Any binder to this site on the bacteriophage CI repressor N-terminal domain-containing protein from Thiovulum sp. ES has two kinds of chemistry to satisfy. The surface is mostly helical and mixes hydrophobic side chains with glutamates and lysines, so covering the greasy parts risks stripping water from charges that then need partners.

The target sequence was: MEQKEENLVKKTCRELKITQKELAEMMGVNAITPSQWITKNSIPEWADKFMNLILENKKIKTLLTHLNI

The starting binder, a 125-residue nanobody, was: EVQLVESGGGLVQPGGSLRLSCAASGFNVENWAVAWFRQAPGKEREGVSGINDLLGSIYYADSVKGRFTISSDNAKNTVYLQMNSLRPEDTAVYYCARLPGFGLPSASESLYAYWGKGTLVTVSS

Predicted starting complex, target first:
């Protein structure tokens, strides 16, 4: 089975319509840190969980809006 | 560059209504905690209402509950404060602010890093 290669930093920036600099500000890290996570293909566990929780929350909020709840 | 510009202030009679606008640039209002504060003459600045649309979180100060409504228009990148049943004690300069990091909106002004210049609301006969 071929491995998926979507980088979580890029996905998060795309879904929230933000730059990597804005993401860094949201997460309280250095402005270049998200690009370093991409370049090194290595995301700390806390950052991985943070981004995934935000994305899941956005999916739920979008779903609730479409269901008029 | 993060910027916040308030508008919609003016003179209104007690019992009247006004809608304040906070036009934002440099960030998408839907993803951040944005709040309204107000400062009456001779008083400390106090939290009025705040919203983080992504988190589905809204708060109101007890003094404005039931009279004020906060909302966002993400297409216009603007946060609104609809103020109904206005009272003379609502007279103040109203400020729009954003947190520096991700989080829930708070009434604590010291947590906010980006501020507009304010818009004056006068409620008087």
């Amino acid at each position: 089975m071929e491995q998926k290669e979507e980088n979580l930093v890029k996905k998060t920036c795309r879904e929230l319509k933000i730059t990597q600099k804005e993401l860094a500000e949201m997460m309280g890290v250095n402005a270049i840190t998200p690009s370093q996570w991409i370049t090194k293909n290595s995301i700390p566990e806390w950052a991985d969980k943070f981004m995934n929780l935000i994305l899941e929350n956005k999916k739920i909020k979008t779903l609730l809006t479409h269901l008029n709840i | 560059e993060v910027q916040l510009v308030e508008s919609g202030g003016g003179l209104v009679q007690p019992g009247g209504s006004l809608r304040l606008s906070c036009a934002a640039s440099g960030f998408n209002v839907e993803n951040w905690a944005v709040a309204w504060f107000r400062q009456a003459p001779g008083k400390e600045r106090e939290g009025v209402s705040g919203i983080n649309d992504l988190l589905g979180s809204i708060y109101y100060a007890d003094s404005v509950k039931g009279r004020f409504t906060i909302s966002s228009d993400n297409a216009k990148n603007t946060v609104y404060l609809q103020m109904n049943s206005l009272r003379p004690e609502d007279t103040a300069v109203y400020y729009c602010a954003r947190l520096p990091g991700f989080g829930l909106p708070s009434a604590s002004e010291s947590l906010y890093a980006y501020w507009g210049k304010g818009t004056l609301v006068t409620v008087s006969s």

All structures and binding effects described here were computed, and none was measured at the bench. Residues are numbered sequentially along each chain, without an antibody numbering scheme.

The first variant carried P100G in CDR3, and predicted binding improved over the start. The starting nanobody had no reliable placement on the target, whereas this one docked with G100 just grazing target E25. So small a contact hardly explained the gain; more likely, removing the proline ring let the loop adopt a shape that fitted. This became the current lead.

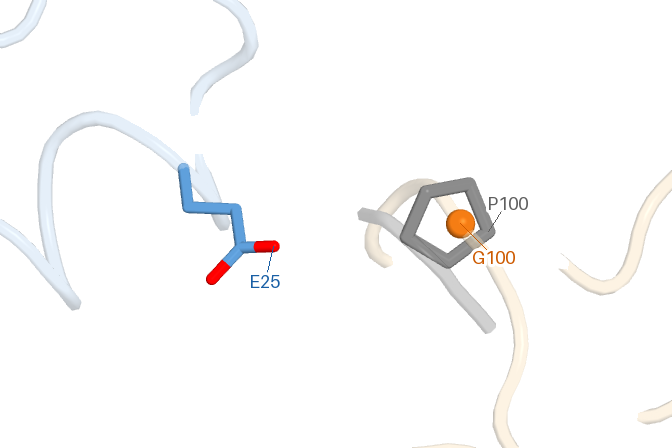
P100G beside target E25, with the old side chain in gray, the new residue in orange and the target in blue. The close-ups each come from a single predicted structure, whose polar contacts are dashed; some don't hold up in repeat predictions, and the text doesn't count them.

N28L, in CDR1, gave what was expected to be a stronger binder. The asparagine had hydrogen-bonded to the backbone of target K17, and the leucine lay against that residue instead. Lysine has a long aliphatic stem, and nonpolar contact there apparently outweighed losing both this bond and one from the backbone of binder L54 to target N57. The mutation was kept.

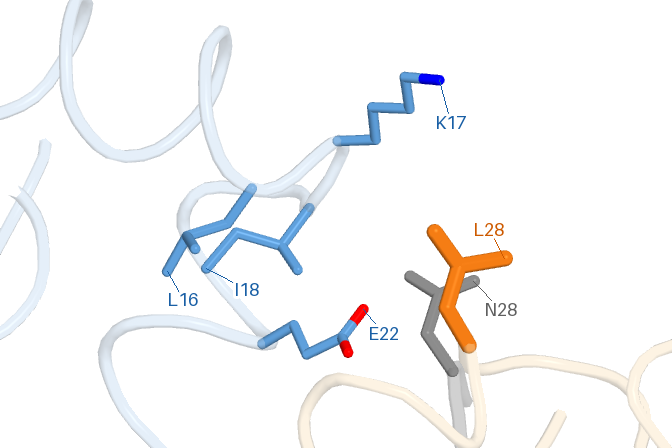
N28L among target L16, K17, I18 and E22.

Next door, F27E sharply reduced predicted binding. F27 had only brushed target E22, yet without it no dependable complex emerged. A new carboxylate may have been repelled by that glutamate, or the ring may have been supporting the shape of CDR1. The current lead retained F27.

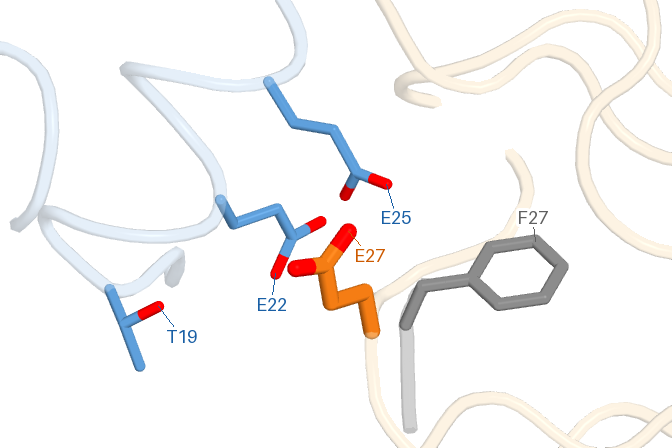
F27E, overlaid on the earlier design's pose, with target T19, E22 and E25.

With W32I, also in CDR1, the nanobody was expected to be a much weaker binder. The tryptophan had donated a hydrogen bond to target E22 while spreading across E22, E25 and M26. Isoleucine has neither the indole NH nor its broad face, which plausibly explained why the variant found no settled position. It was discarded.

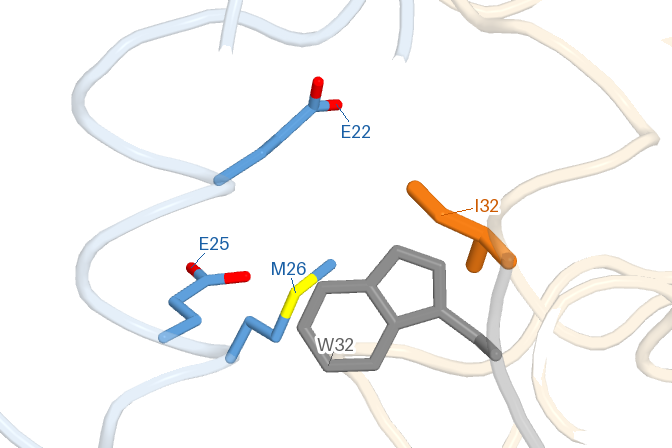
W32I next to target E22, E25 and M26.

L54M and L55Q in CDR2 came together with R98N in CDR3, and predicted binding fell steeply. In the current lead, L54 rested against target K58, L55 skimmed target N57, and R98 formed a salt bridge with target E25. The variant could not be placed reliably and was dropped. Losing the charge pair was an obvious suspect, but its effect could not be separated from those of the CDR2 mutations.

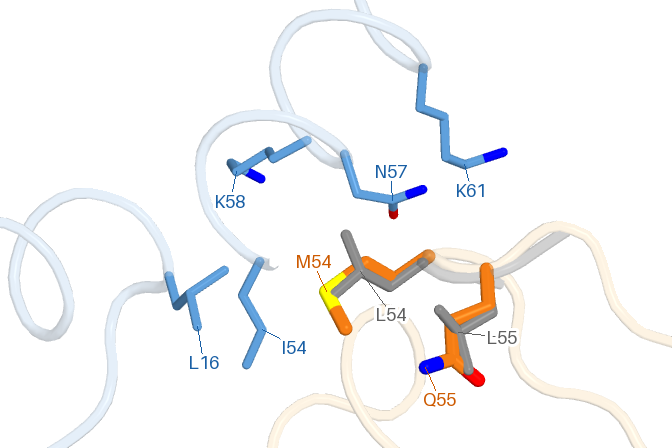
L54M and L55Q, overlaid on the earlier design's pose, with target L16, I54, N57, K58 and K61.

The combination of N31D, D53Y and F102S greatly reduced predicted binding, and none was kept. Binder N31 had hydrogen-bonded to the backbone of target L16, and D53 had held target K61 through a salt bridge and a main-chain hydrogen bond. Binder F102 had paired backbones with target M26 while its ring nestled against M26, F50 and I54. No convincing complex remained. An aspartate side chain cannot donate as asparagine does, and serine covers little hydrophobic surface, so several causes were plausible.

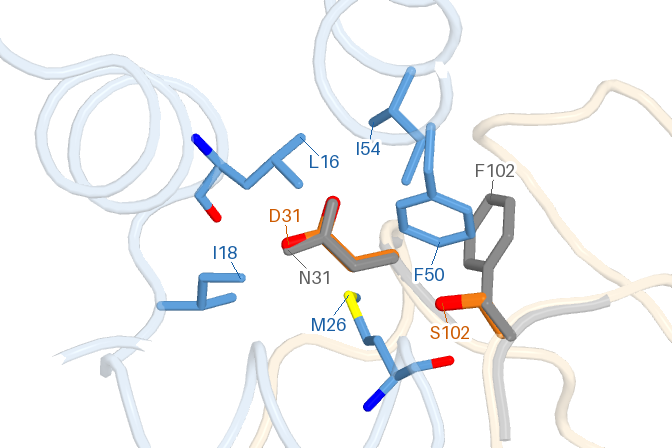
F102S and N31D with target L16, I18, M26, F50 and I54.

Pairing D53W with F102L improved predicted binding. W53 gave up the salt bridge to target K61 but kept the main-chain hydrogen bond and laid its ring against the lysine. L102 preserved the backbone bond to target M26 and the contacts with M26, F50 and I54, while binder E30 gained a salt bridge to target K58. The new packing and charge pair may have repaid the lost one, though neither mutation could be credited alone. Both entered the current lead.

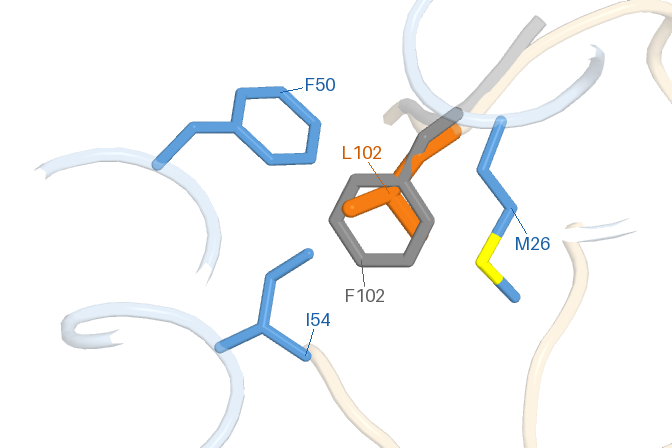
F102L against target M26, F50 and I54.

F27N yielded a nanobody expected to bind more weakly. Where phenylalanine had merely grazed target E22, asparagine sat against target K17 and hydrogen-bonded to its backbone. Binder N31 also gained a hydrogen bond to target K58, and W32 reached target I18. However, binder L28 lost its hold on target K17, and W32 lost its bond to target E22 and its packing with E25. The loop seemed to have traded good contacts for poorer ones, consistent with a structural role for F27, which stayed.

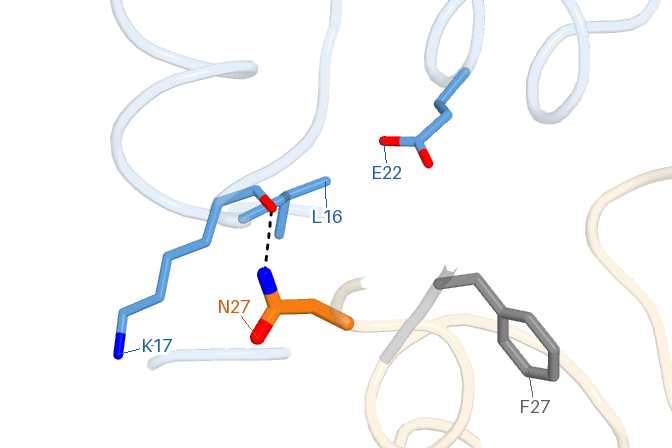
F27N near target L16, K17 and E22.

Predicted binding was much reduced by L102N in CDR3. The backbone bond to target M26 survived, as did contact with M26 and F50, but the side chain no longer reached target I54. New packing of binder N31 with target L16, and binder L54 with target I54, did not compensate. An amide on this hydrophobic patch probably paid to shed water and got little back. The current lead kept L102.

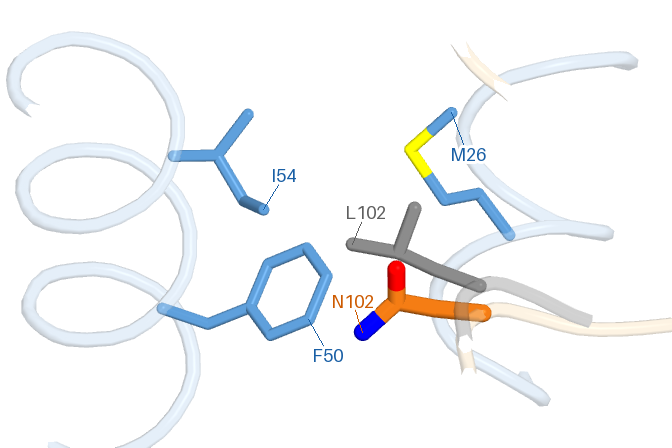
L102N facing target M26, F50 and I54.

G26N, at the start of CDR1, left predicted binding essentially unchanged. Glycine and asparagine alike made only glancing contact with target E22, suggesting a position on the rim where the added amide had little to do. It was not carried forward.

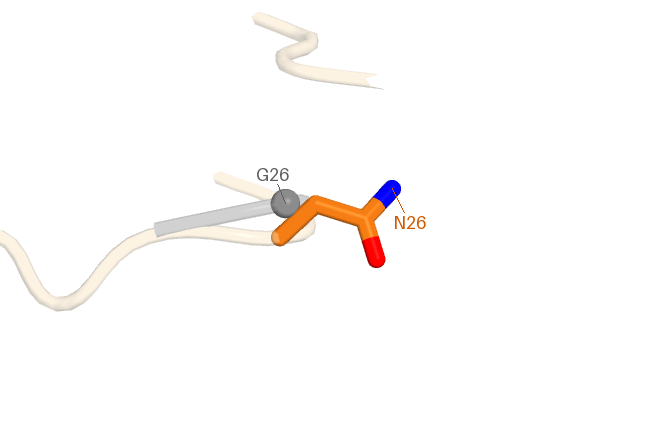
G26N, with no target residue near enough to be drawn.

The variant bearing L54H, L55N and L102I was expected to be a far weaker binder. L54 had leaned on target K58 and bonded through its backbone to target N57, which L55 lightly touched, while L102 had covered the target's M26, F50 and I54 patch. With the mutations, no clear binding mode emerged. Added polarity in CDR2 or isoleucine's branching close to the CDR3 backbone could have been responsible, and all three were set aside.

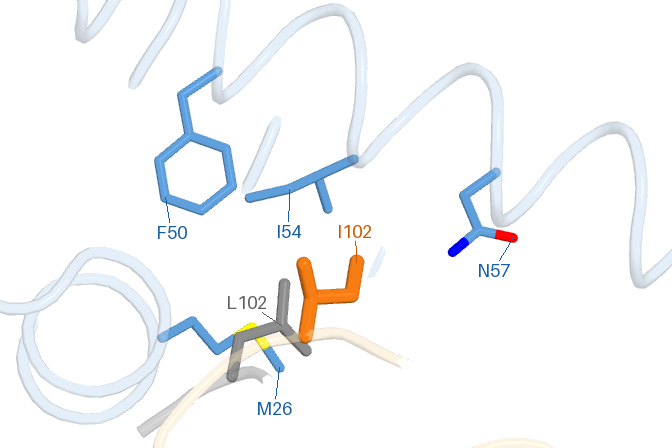
L102I with target M26, F50, I54 and N57.

W32L cut predicted binding severely. The indole's hydrogen bond to target E22 and its broad contact with E22, E25 and M26 gave way to a complex with no trustworthy geometry. Leucine thus fared like isoleucine, which argued that hydrophobicity alone was insufficient here, wherever the side chain branched. W32 remained.

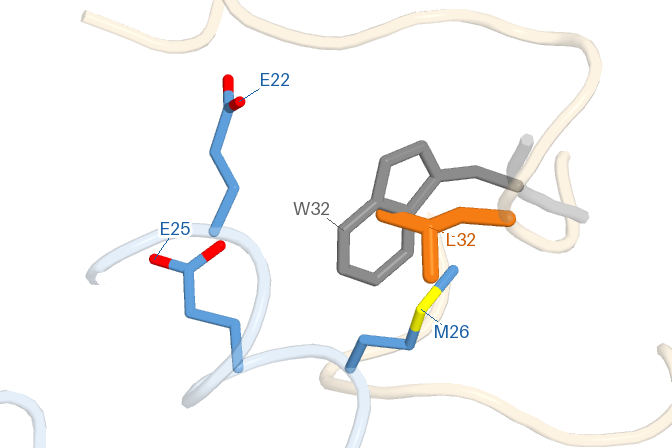
W32L beside target E22, E25 and M26.

When L55K, G100S and L102I were combined, predicted binding was greatly reduced. Binder L55 and G100 had made only marginal contact with target N57 and E25, respectively, whereas L102 had been seated on the hydrophobic patch. The variant had no stable placement and was not retained. Isoleucine at 102 had now appeared in two large losses, but never alone; a lysine near the target's own lysines, or less backbone freedom at 100, could also have contributed.

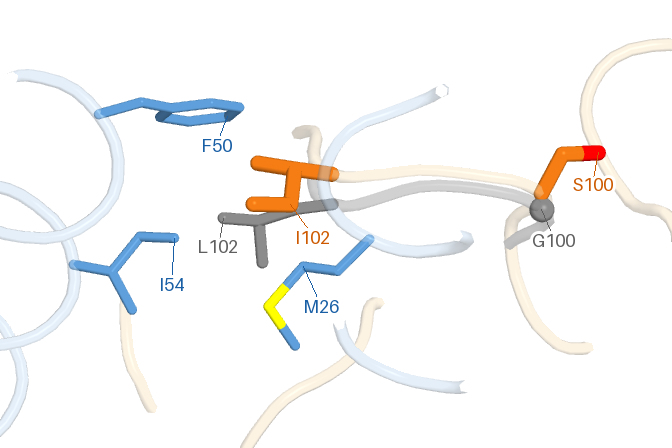
L102I and G100S with target M26, F50 and I54.

L28T, W53L and G101F, one in each CDR, produced a much weaker predicted binder. T28 only skirted target K17, I18 and E22, where leucine had sat against K17. L53 kept the main-chain bond to target K61 but lost the tryptophan's packing, and binder L54 came away from target K58. F101, despite its bulk, brushed target E25 and M26 just as glycine had. Thinner coverage of the lysines offered a reasonable explanation, although no mutation was isolated. The current lead stood.

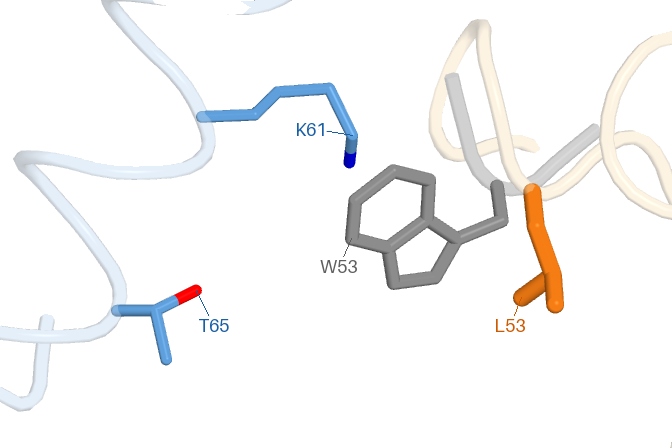
W53L near target K61 and T65.

Within CDR3, L102F, L104P and S106N together improved predicted binding. The restored phenylalanine made the same backbone bond to target M26 as leucine and met the same M26, F50 and I54. Positions 104 and 106 had no persistent target contact before or after, while binder L54 gained packing against target N57. The contacts did not settle the cause: the ring may have filled the patch better, or proline may have steadied the loop. All three joined the current lead.

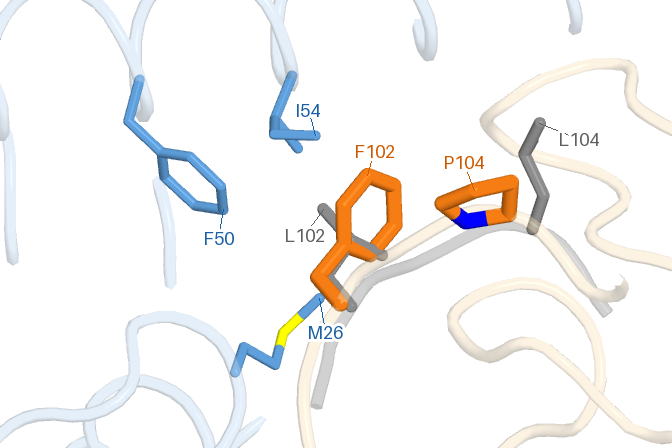
L102F and L104P with target M26, F50 and I54.

A variant with W32Y, L54K and G56Q was expected to bind far more weakly. W32 had engaged target E22, E25 and M26, L54 had lain against target N57 and K58, and G56 had just reached target K61. The mutated nanobody could not be docked with any certainty and was discarded. Tyrosine may have misplaced the hydrogen-bond donor, lysine may have been repelled by target K58, or glutamine may have strained the CDR2 turn.

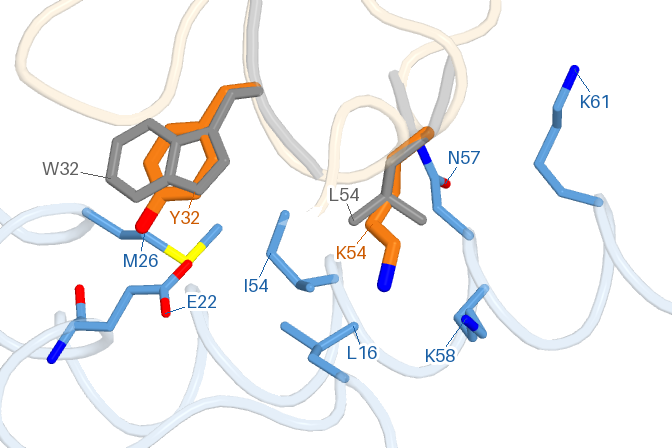
L54K and W32Y, overlaid on the earlier design's pose, with target residues including E22, M26, N57 and K58.

Y114T, at the end of CDR3, reduced predicted binding. The tyrosine had both hydrogen-bonded to target E25 and rested against it, whereas threonine made no lasting contact with the target. Threonine also carries a hydroxyl, but presumably on too short a side chain to reach the carboxylate. Y114 was retained.

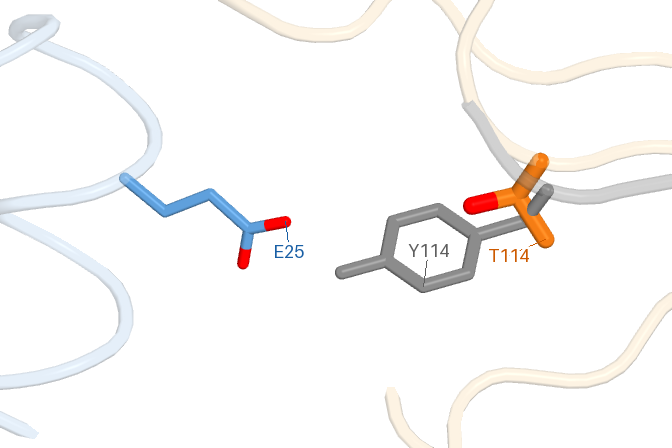
Y114T beside target E25.

The best design overall was the lead established by L102F, L104P and S106N. It differed from the start by N28L, D53W, P100G, L104P and S106N, position 102 having returned to phenylalanine. Its interface was modelled with confidence, and it was expected to be a far stronger binder than the starting nanobody.

Its sequence was: EVQLVESGGGLVQPGGSLRLSCAASGFLVENWAVAWFRQAPGKEREGVSGINWLLGSIYYADSVKGRFTISSDNAKNTVYLQMNSLRPEDTAVYYCARLGGFGPPNASESLYAYWGKGTLVTVSS

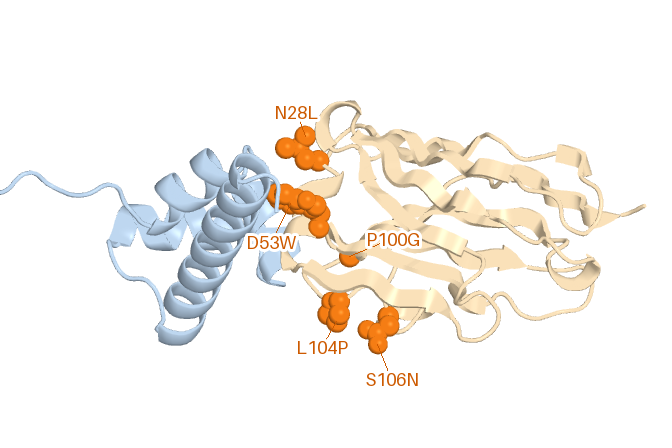
The whole final complex, with the target in pale blue, the binder in pale orange and side chains that differ from the start as orange spheres.

The predictions favored a binder with phenylalanine or leucine at 102, covering target M26, F50 and I54 and pairing backbones with M26, and tryptophan at 32, spanning target E22, E25 and M26. Target E25 was further served by binder R98's positive charge and Y114's long-reaching hydroxyl, and the backbone of target L16 by binder N31. The target's lysines appeared to suit sizeable nonpolar partners, with binder L28 on K17, L54 on K58 and W53 on K61, supplemented by a salt bridge from binder E30 to K58. Binder F27 and G100 mattered despite scant contact, probably through loop shape.

The predictions argued against an aliphatic replacement for W32, a polar side chain at 27 or 102, proline at 100 and a short side chain at 114. Polar or positive residues at 54 and isoleucine at 102 also looked unfavorable, though less certainly, because they were only tried alongside other mutations.